# Designing a minibinder against a tRNA adenine deaminase

The binder covers a largely helical surface of tRNA(adenine(34)) deaminase from Mollicutes, where nonpolar and aromatic side chains lie among polar groups and lysine-bearing loops. The starting minibinder has 68 residues and meets this surface mainly through its first, third and fourth helices. All structures and outcomes here are model predictions, and experiments might show otherwise.

Target sequence: MKEFDEILEILIQEAKKALINHDIPVSACIIDQNNNIISLSYNTNQKEKSISNHAEINVVNNVIKKLDNLNLTNYKLISTLEPCQMCYAAISYSKIRDIYYLLDSIKFGITNKYSINDININLVQIKNRKKQEEYHKILNNFFCKKR

Starting binder: SVYEDIAKALEQIPTESPRFRELSREYREAFRNGADPPELGRLLLEIMNAYEEAGGDLYDMHEAIHRQ

This is the structural model for those sequences.
């Protein structure tokens, strides 16, 4: 129930930064084997209609800029929202094998169309009810206001 | 697979960007030749960048992939 509690709180606060620009409040980070955050970003919508999960792309791009040899096999990516199909495929470049997310993404979530057997990355929904409820309220408030 | 659906979607996305078309061809060829997920992921990141640089909305790519 308390999995990744401190990291999730950081991510939830980071996701709120997207609200300043009226973007969907989503964030992601990459952590090393000791749970140190080496990359952290929020959704930076480049178009008003975009609902893509850019946070995951941003964190991977930030690491690409820092490292000459991108091999994050032993690292983990943590996102507040389930990665989309395109983001999932792009993340493969980093060789990350473990992806964690807090809430399902209904429309473009990778598991909406592809079974676990067709996914070559360990994709796990985080079991942290308190953080799921906290983030759910933020996400619901965003969509209610955008109607 | 998601990689195959991406290859199909890339053929259907309208664009005037020569860079996007070149990268899309490279992705489709790499997929046909059995490239591993990291190589396909690298090409996709370049494709996404090229699409945005040409003024594209990544939402359209999401939709095209989802429809496959």
């Amino acid at each position: 129930m308390k999995e990744f509690d401190e990291i999730l709180e950081i991510l939830i606060q980071e996701a709120k930064k997207a609200l300043i620009n009226h973007d969907i409040p989503v964030s992601a980070c990459i952590i090393d084997q000791n749970n140190n955050i080496i990359s952290l970003s929020y959704n930076t919508n480049q178009k008003e209609k975009s609902i893509s999960n850019h946070a995951e792309i941003n964190v991977v791009n930030n690491v690409i800029k820092k490292l000459d040899n991108l091999n994050l096999t032993n690292y983990k990516l943590i996102s507040t929202l389930e990665p989309c199909q395109m983001c999932y495929a792009a993340i493969s470049y980093s060789k990350i094998r473990d992806i964690y997310y807090l809430l399902d993404s209904i429309k473009f979530g990778i598991t909406n169309k592809y079974s676990i057997n067709d996914i070559n990355i360990n994709l796990v929904q985080i079991k942290n009810r308190k953080k799921q409820e906290e983030y759910h309220k933020i996400l619901n408030n965003f969509f209610c206001k955008k109607r | 697979s998601v990689y195959e659906d991406i290859a199909k979607a890339l053929e259907q996305i309208p664009t005037e960007s020569p860079r996007f078309r070149e990268l899309s061809r490279e992705y489709r060829e790499a997929f046909r030749n059995g490239a591993d997920p990291p190589e396909l992921g690298r090409l996709l990141l370049e494709i996404m960048n090229a699409y945005e640089e040409a003024g594209g909305d990544l939402y359209d790519m999401h939709e095209a992939i989802h429809r496959q």

Each design mutates the parent sequence, meaning the best binder so far, and is compared with it. Mutated residues belong to the binder, and the residues they touch belong to the target.

## 1. Positions 44 and 52

In helix 3, Leu44 packs on the target's Met86, Ala89 and Ala90, while Glu52 grazes His54. Do alanine in place of Leu44 and aspartate in place of Glu52 make predicted binding better or worse?

Neither; it looks about equal, and the parent stays. Ala44 reaches only Ala89, and Asp52 has no steady partner. The binder's Ile6 now meets the target's Met86, perhaps offsetting the lost packing.

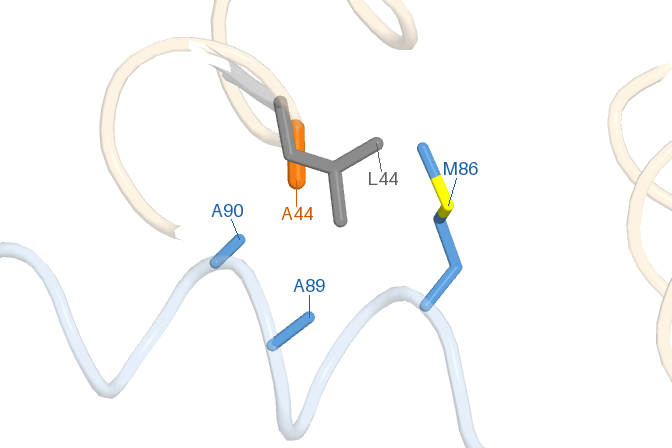
Alanine in place of Leu44, with the old side chain gray, the new one orange, and the target's Met86, Ala89 and Ala90 blue. Each close-up shows one of several predicted models, with close polar atoms joined by dashes; the discussion ignores those that don't recur across predictions.

## 2. Positions 42 and 68

Arg42 in helix 3 rests on the target's Tyr93, and the terminal Gln68 brushes Lys113. How do tryptophan in place of Arg42 and leucine in place of Gln68 affect the computed favorability of binding?

It goes down. Trp42 still meets Tyr93, and Leu68 makes a backbone hydrogen bond to Lys113, but the binder's Asp57 leaves the target's Lys47. Either mutation could be responsible.

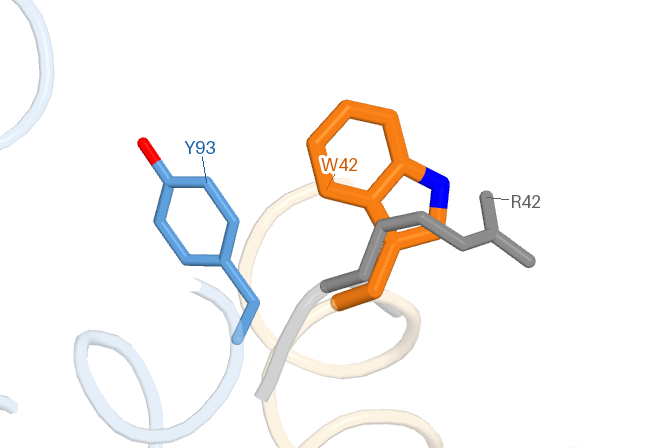
Tryptophan in place of Arg42, beside the target's Tyr93.

## 3. Positions 5 and 45

Asp5 in helix 1 forms a salt bridge with the target's Lys113 and a hydrogen bond with Tyr114. Leu45 in helix 3 contacts Ile57, Ala90 and Tyr93. With asparagine in place of Asp5 and glutamine in place of Leu45, would the predicted binder be poorer?

Yes, poorer. Asn5 keeps the hydrogen bond but loses the salt bridge. Gln45 leaves Ile57 and hydrogen-bonds to Asn61 and the Ala90 backbone, which may not repay the cost of burying an amide.

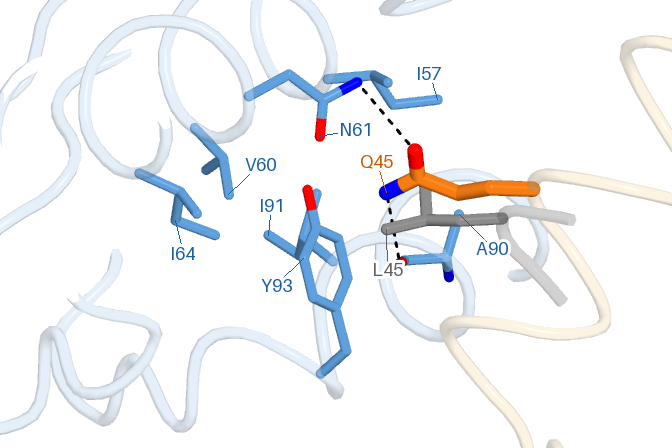
Glutamine in place of Leu45, near the target's Ile57, Asn61, Ala90 and Tyr93.

## 4. Position 42

Does proline in place of Arg42, the neighbor of the target's Tyr93, leave modelled binding better or worse?

Worse. Pro42 still touches Tyr93, but contacts with the target's Lys47 and Ser52 disappear elsewhere. Proline lacks a backbone NH and probably disturbs helix 3, besides removing arginine's charge and reach.

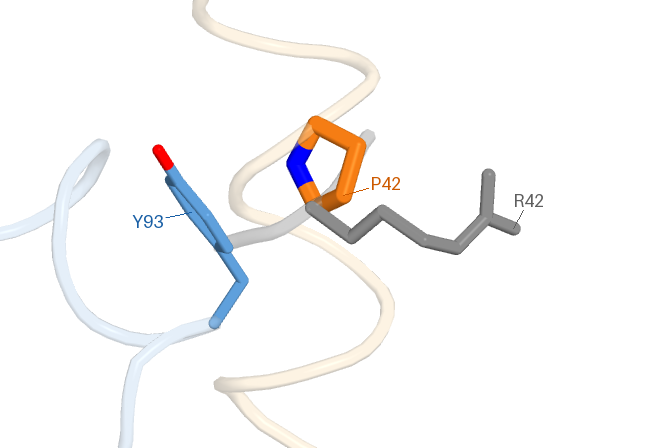
Proline in place of Arg42, beside the target's Tyr93.

## 5. Position 62

His62 in helix 4 lies against the target's Ser52, Cys84, Met86 and Phe108. What does tryptophan in place of His62 do to the predicted favorability of binding?

It goes up, and this design becomes the parent sequence. Trp62 packs on Cys84, Gln85 and Phe108 and hydrogen-bonds to Gln85. Its broad ring and NH donor appear to suit this partly polar site, outweighing the lost salt bridge between the binder's Glu63 and the target's Lys107.

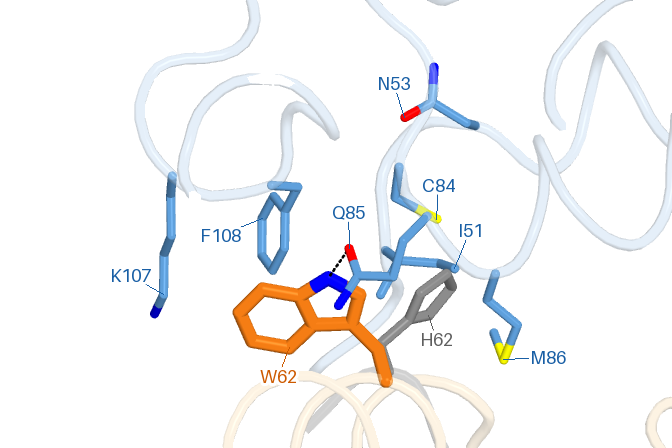
Tryptophan in place of His62, among target residues including Cys84, Gln85, Met86 and Phe108.

## 6. Positions 44 and 56

Leu44 covers the target's Met86, Ala89 and Ala90, and Gly56, in the loop before helix 4, skims Lys47. Suppose there is tyrosine in place of both Leu44 and Gly56. Is a poorer binder expected?

Yes, a much poorer one. Each tyrosine keeps its predecessor's contacts, but the binder's Tyr59 loses its hydrogen bond to the target's Lys107. A hydroxyl may sit badly on the nonpolar patch, or the loop may need glycine's flexibility.

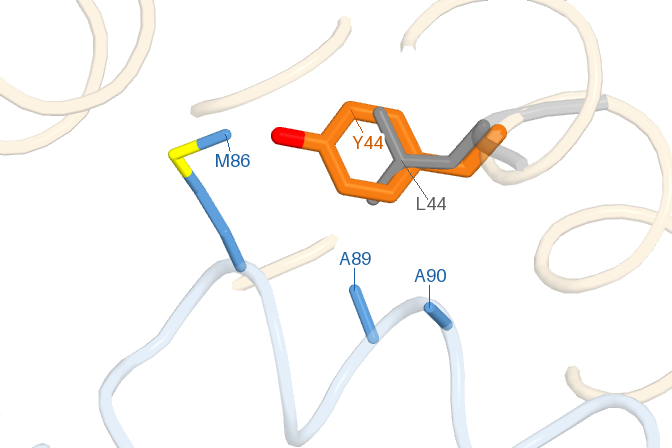
Tyrosine in place of Leu44, facing the target's Met86, Ala89 and Ala90.

## 7. Positions 37 and 44

Pro37, early in helix 3, hardly reaches the target's Ser92 and Tyr93, while Leu44 sits on Met86, Ala89 and Ala90. Is predicted binding better or worse with methionine in place of Pro37 and phenylalanine in place of Leu44?

Better, and both are carried forward. Met37 extends to Asn120, and Phe44 covers Met86 and Ala89. The binder's Leu45 loses its contacts, but its Trp62 gains the target's Met86 and its His66 hydrogen-bonds to Gln85. Added reach and a nonpolar ring may both help, though their shares cannot be separated.

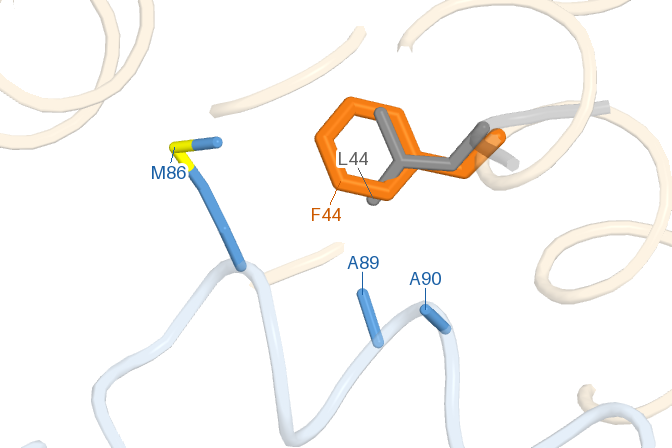
Phenylalanine in place of Leu44, facing the target's Met86, Ala89 and Ala90.

## 8. Positions 2 and 68

Val2 in helix 1 nestles against the target's Gln85, Tyr88 and Tyr114, whereas Gln68 only brushes Lys113. How does computed binding respond to glutamate in place of Val2 and glycine in place of Gln68?

It becomes far less favorable, and no reliable bound arrangement emerges. Pushing a charge into valine's aromatic surroundings is a plausible cause, though the glycine may contribute.

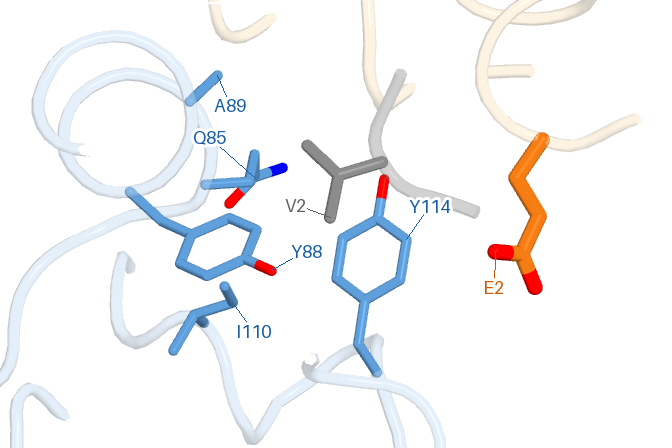
Glutamate in place of Val2, overlaid on the parent's pose near the target's Gln85, Tyr88 and Tyr114.

## 9. Position 3

Tyr3 in helix 1 packs on the target's Tyr88 and Ala89 and hydrogen-bonds to Ser92. Would phenylalanine in place of Tyr3 weaken predicted binding?

Yes, greatly. Phe3 touches Tyr88 and Ser92 but cannot make the hydrogen bond. Farther away, the binder's Tyr59 loses the target's Lys107 and Phe108, and Trp62 loses Cys84. The cost may therefore reflect how helix 4 settles in this sequence, beyond the missing hydroxyl.

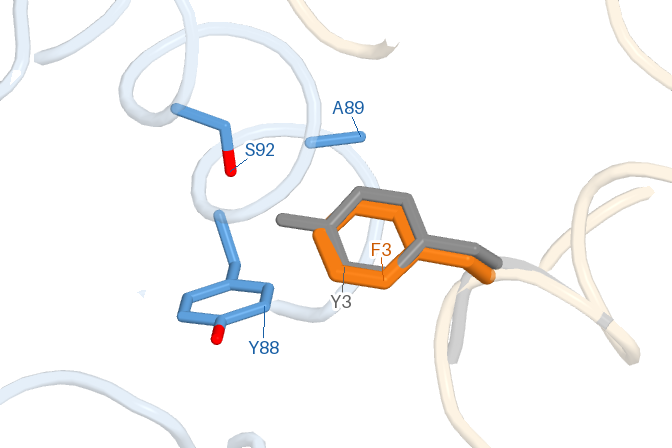
Phenylalanine in place of Tyr3, near the target's Tyr88, Ala89 and Ser92.

## 10. Positions 56 and 58

Gly56 skims the target's Lys47, and Leu58 in helix 4 contacts Met86. Do alanine in place of Gly56 and phenylalanine in place of Leu58 leave modelled binding better or worse?

Far worse. Ala56 has no steady contact, and Phe58 meets Ile51 and His54 instead of Met86. The binder's Tyr59 and His66 each lose a hydrogen bond to the target, suggesting that the bulkier ring or stiffer loop displaces helix 4.

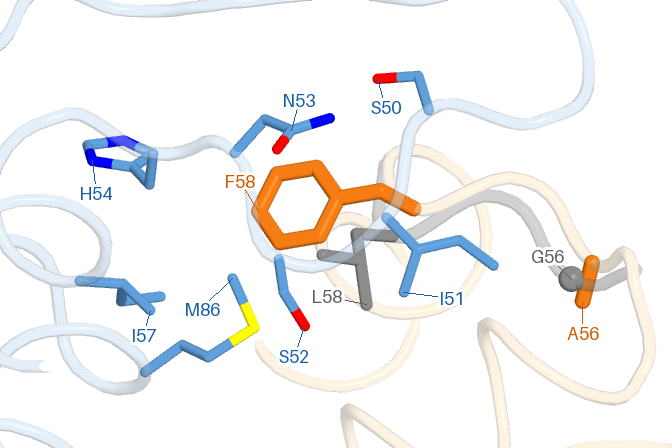
Phenylalanine in place of Leu58 and alanine in place of Gly56, with the parent overlaid on the new pose near the target's Ile51, His54 and Met86.

## 11. Positions 2 and 44

Val2 touches the target's Gln85, Tyr88 and Tyr114, and Phe44 touches Met86 and Ala89. How do leucine in place of Val2 and tryptophan in place of Phe44 affect the predicted favorability of binding?

It falls sharply. Leu2 adds Ala89, while Trp44 adds Ala90 and a hydrogen bond to the Met86 backbone. Yet the binder's Tyr3 leaves the target's Tyr88, and Met61 leaves Met86. The larger side chains may crowd out their neighbors.

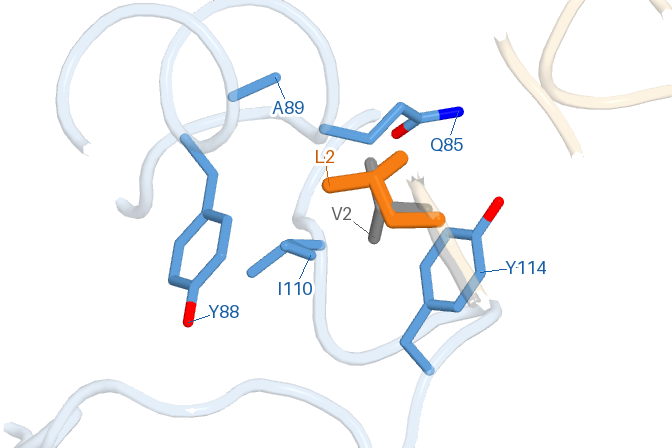
Leucine in place of Val2, near the target's Gln85, Tyr88, Ala89 and Tyr114.

## 12. Positions 2 and 55

Val2 occupies its site by the target's Gln85, Tyr88 and Tyr114, and the loop residue Gly55 grazes Lys47. With lysine in place of Val2 and tryptophan in place of Gly55, is the binder expected to be poorer?

Yes, far poorer, with no dependable placement on the target. Charge at position 2 is again suspect, but so is losing a loop glycine.

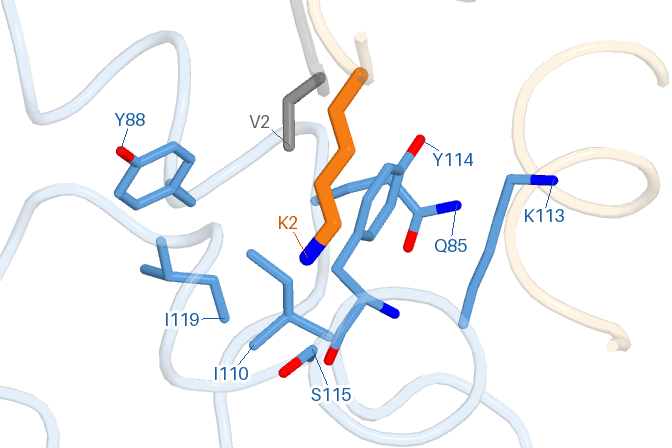
Lysine in place of Val2, overlaid on the parent's pose near the target's Tyr88, Lys113 and Tyr114.

## 13. Positions 52 and 55

Glu52 and Gly55 make only glancing contact with the target's His54 and Lys47, respectively. Is computed binding better or worse with asparagine in place of Glu52 and alanine in place of Gly55?

Much worse, and the bound arrangement is again uncertain. Such faint contacts explain little. Glycine may allow a turn that alanine resists, although the lost charge could also matter.

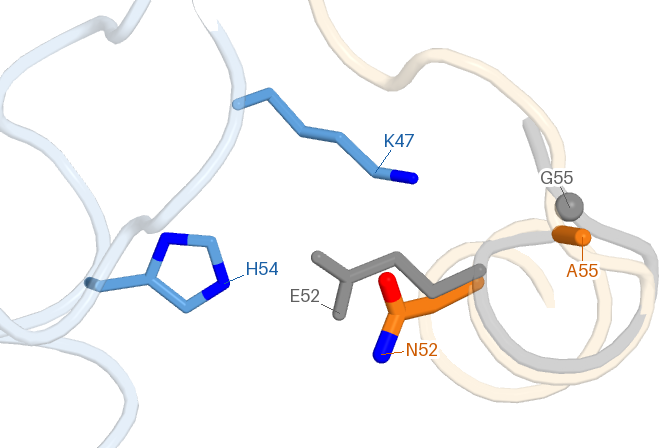
Asparagine in place of Glu52 and alanine in place of Gly55, overlaid on the parent's pose near the target's Lys47 and His54.

## 14. Position 47

The binder's Ile47, in helix 3, has no lasting contact with the target. What happens to the predicted favorability of binding with alanine in place of Ile47?

It drops steeply. Ala47 makes no steady contact either, but helix 1 loses packing on the target's Gln85, Ala89 and Tyr114. Isoleucine probably braces the binder's own helices, so shrinking it alters the interface indirectly.

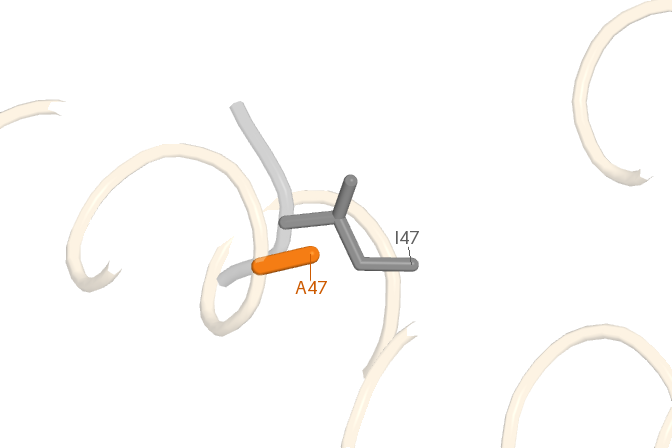
Alanine in place of Ile47, with no target residue close enough to show.

## 15. Positions 42 and 67

Arg42 lies on the target's Tyr93, and Arg67, ending helix 4, just reaches Lys113. Would isoleucine in place of Arg42 and asparagine in place of Arg67 give a poorer binder in the model?

Yes, much poorer. Ile42 keeps Tyr93, Asn67 has no steady partner, and hydrogen bonds to the target's Lys107 and Gln85 vanish. Removing two positive charges may matter, but this design cannot apportion the loss.

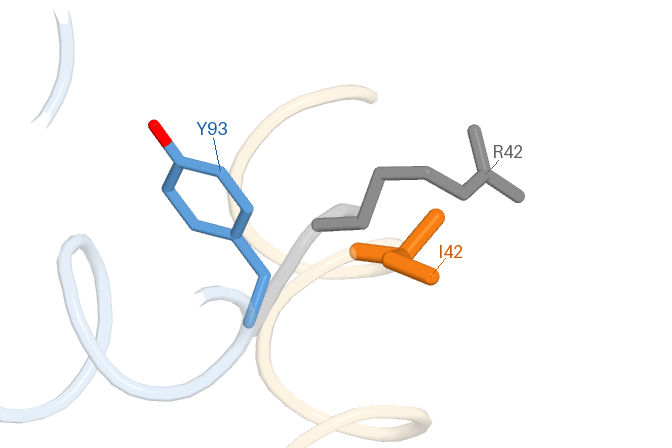
Isoleucine in place of Arg42, beside the target's Tyr93.

## 16. Positions 3 and 59

Tyr3 contacts the target's Tyr88 and Ala89 and hydrogen-bonds to Ser92. Tyr59 in helix 4 packs on Lys49, Ile51 and Phe108 and hydrogen-bonds to Lys107. Do phenylalanine in place of Tyr3 and arginine in place of Tyr59 leave predicted binding better or worse?

Better, and both enter the parent sequence. Phe3 holds Tyr88 and Ala89, the binder's Met37 gains the target's Ser92, and Arg59 only skims Glu48, Lys49 and Ile51. Since Phe3 alone fares badly in design 9, Arg59 makes the difference in this pairing. Its sparse contacts do not explain why, though attraction to Glu48 is possible.

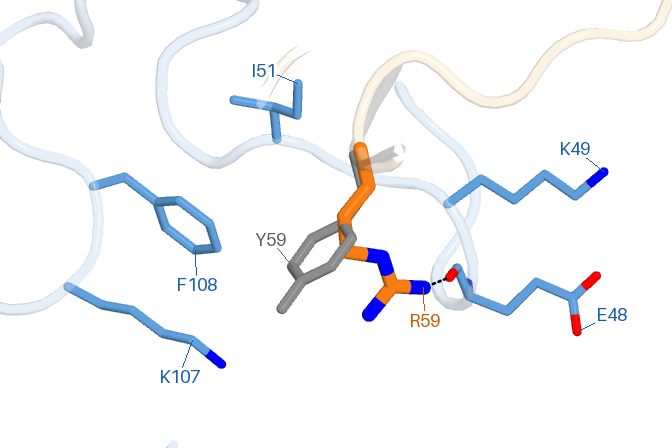
Arginine in place of Tyr59, near the target's Glu48, Lys49, Ile51, Lys107 and Phe108.

## 17. Position 42

Arg42 still rests on the target's Tyr93. How does isoleucine in place of Arg42, on its own, affect the computed favorability of binding?

It goes far down, so the parent stays. Ile42 retains Tyr93 and the binder's Pro38 joins it there, leaving the decline unexplained by contacts. Tryptophan, proline and isoleucine all lack arginine's charge and flexible reach, which may be what this position needs.

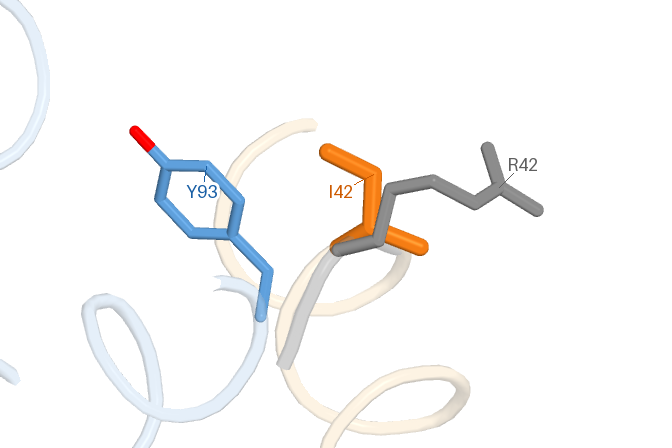
Isoleucine as the sole mutation in place of Arg42, beside the target's Tyr93.

## What this target wants from a binder

Design 16 is the best overall, carrying Phe3, Met37, Phe44, Arg59 and Trp62. It is predicted to bind far better than the starting binder, with a confidently modelled interface.

Final binder: SVFEDIAKALEQIPTESPRFRELSREYREAFRNGADMPELGRLFLEIMNAYEEAGGDLRDMWEAIHRQ

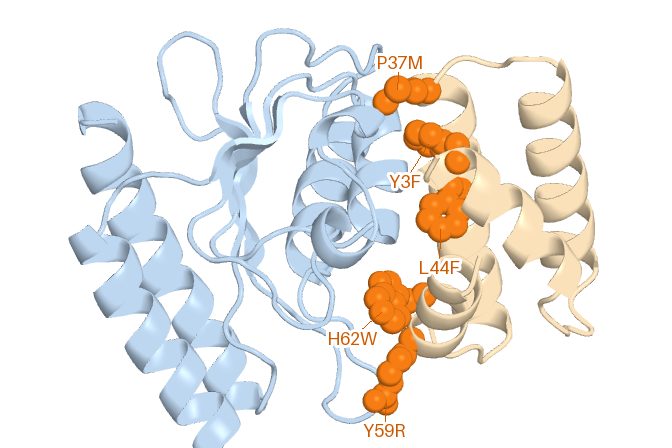
The final complex, with the target pale blue, the binder pale orange, and side chains that differ from the start as orange spheres.

The predictions favor nonpolar cover around the target's Met86, supplied by the binder's Phe44, Met48, Leu58, Met61 and Ile65. Tryptophan at position 62 extends that cover and hydrogen-bonds to the target's Gln85, as does the binder's His66. Helix 1 is best served by a small nonpolar Val2, an aromatic ring at position 3, and Asp5, set against the target's Tyr88, Ala89 and Tyr114. Phe3 is favored only alongside Arg59, and Met37 and Phe44 are supported as a pair. The binder's Arg42 is preferred beside the target's Tyr93.

The predictions argue against shrinking the binder's Ile47 or replacing Arg42. Less certainly, because these mutations come in pairs, they disfavor charge or extra bulk at position 2, tyrosine or tryptophan at 44, glutamine at 45, phenylalanine at 58, and replacing Gly55 or Gly56. Extra contacts at one position are a poor guide unless the rest of the interface stays seated.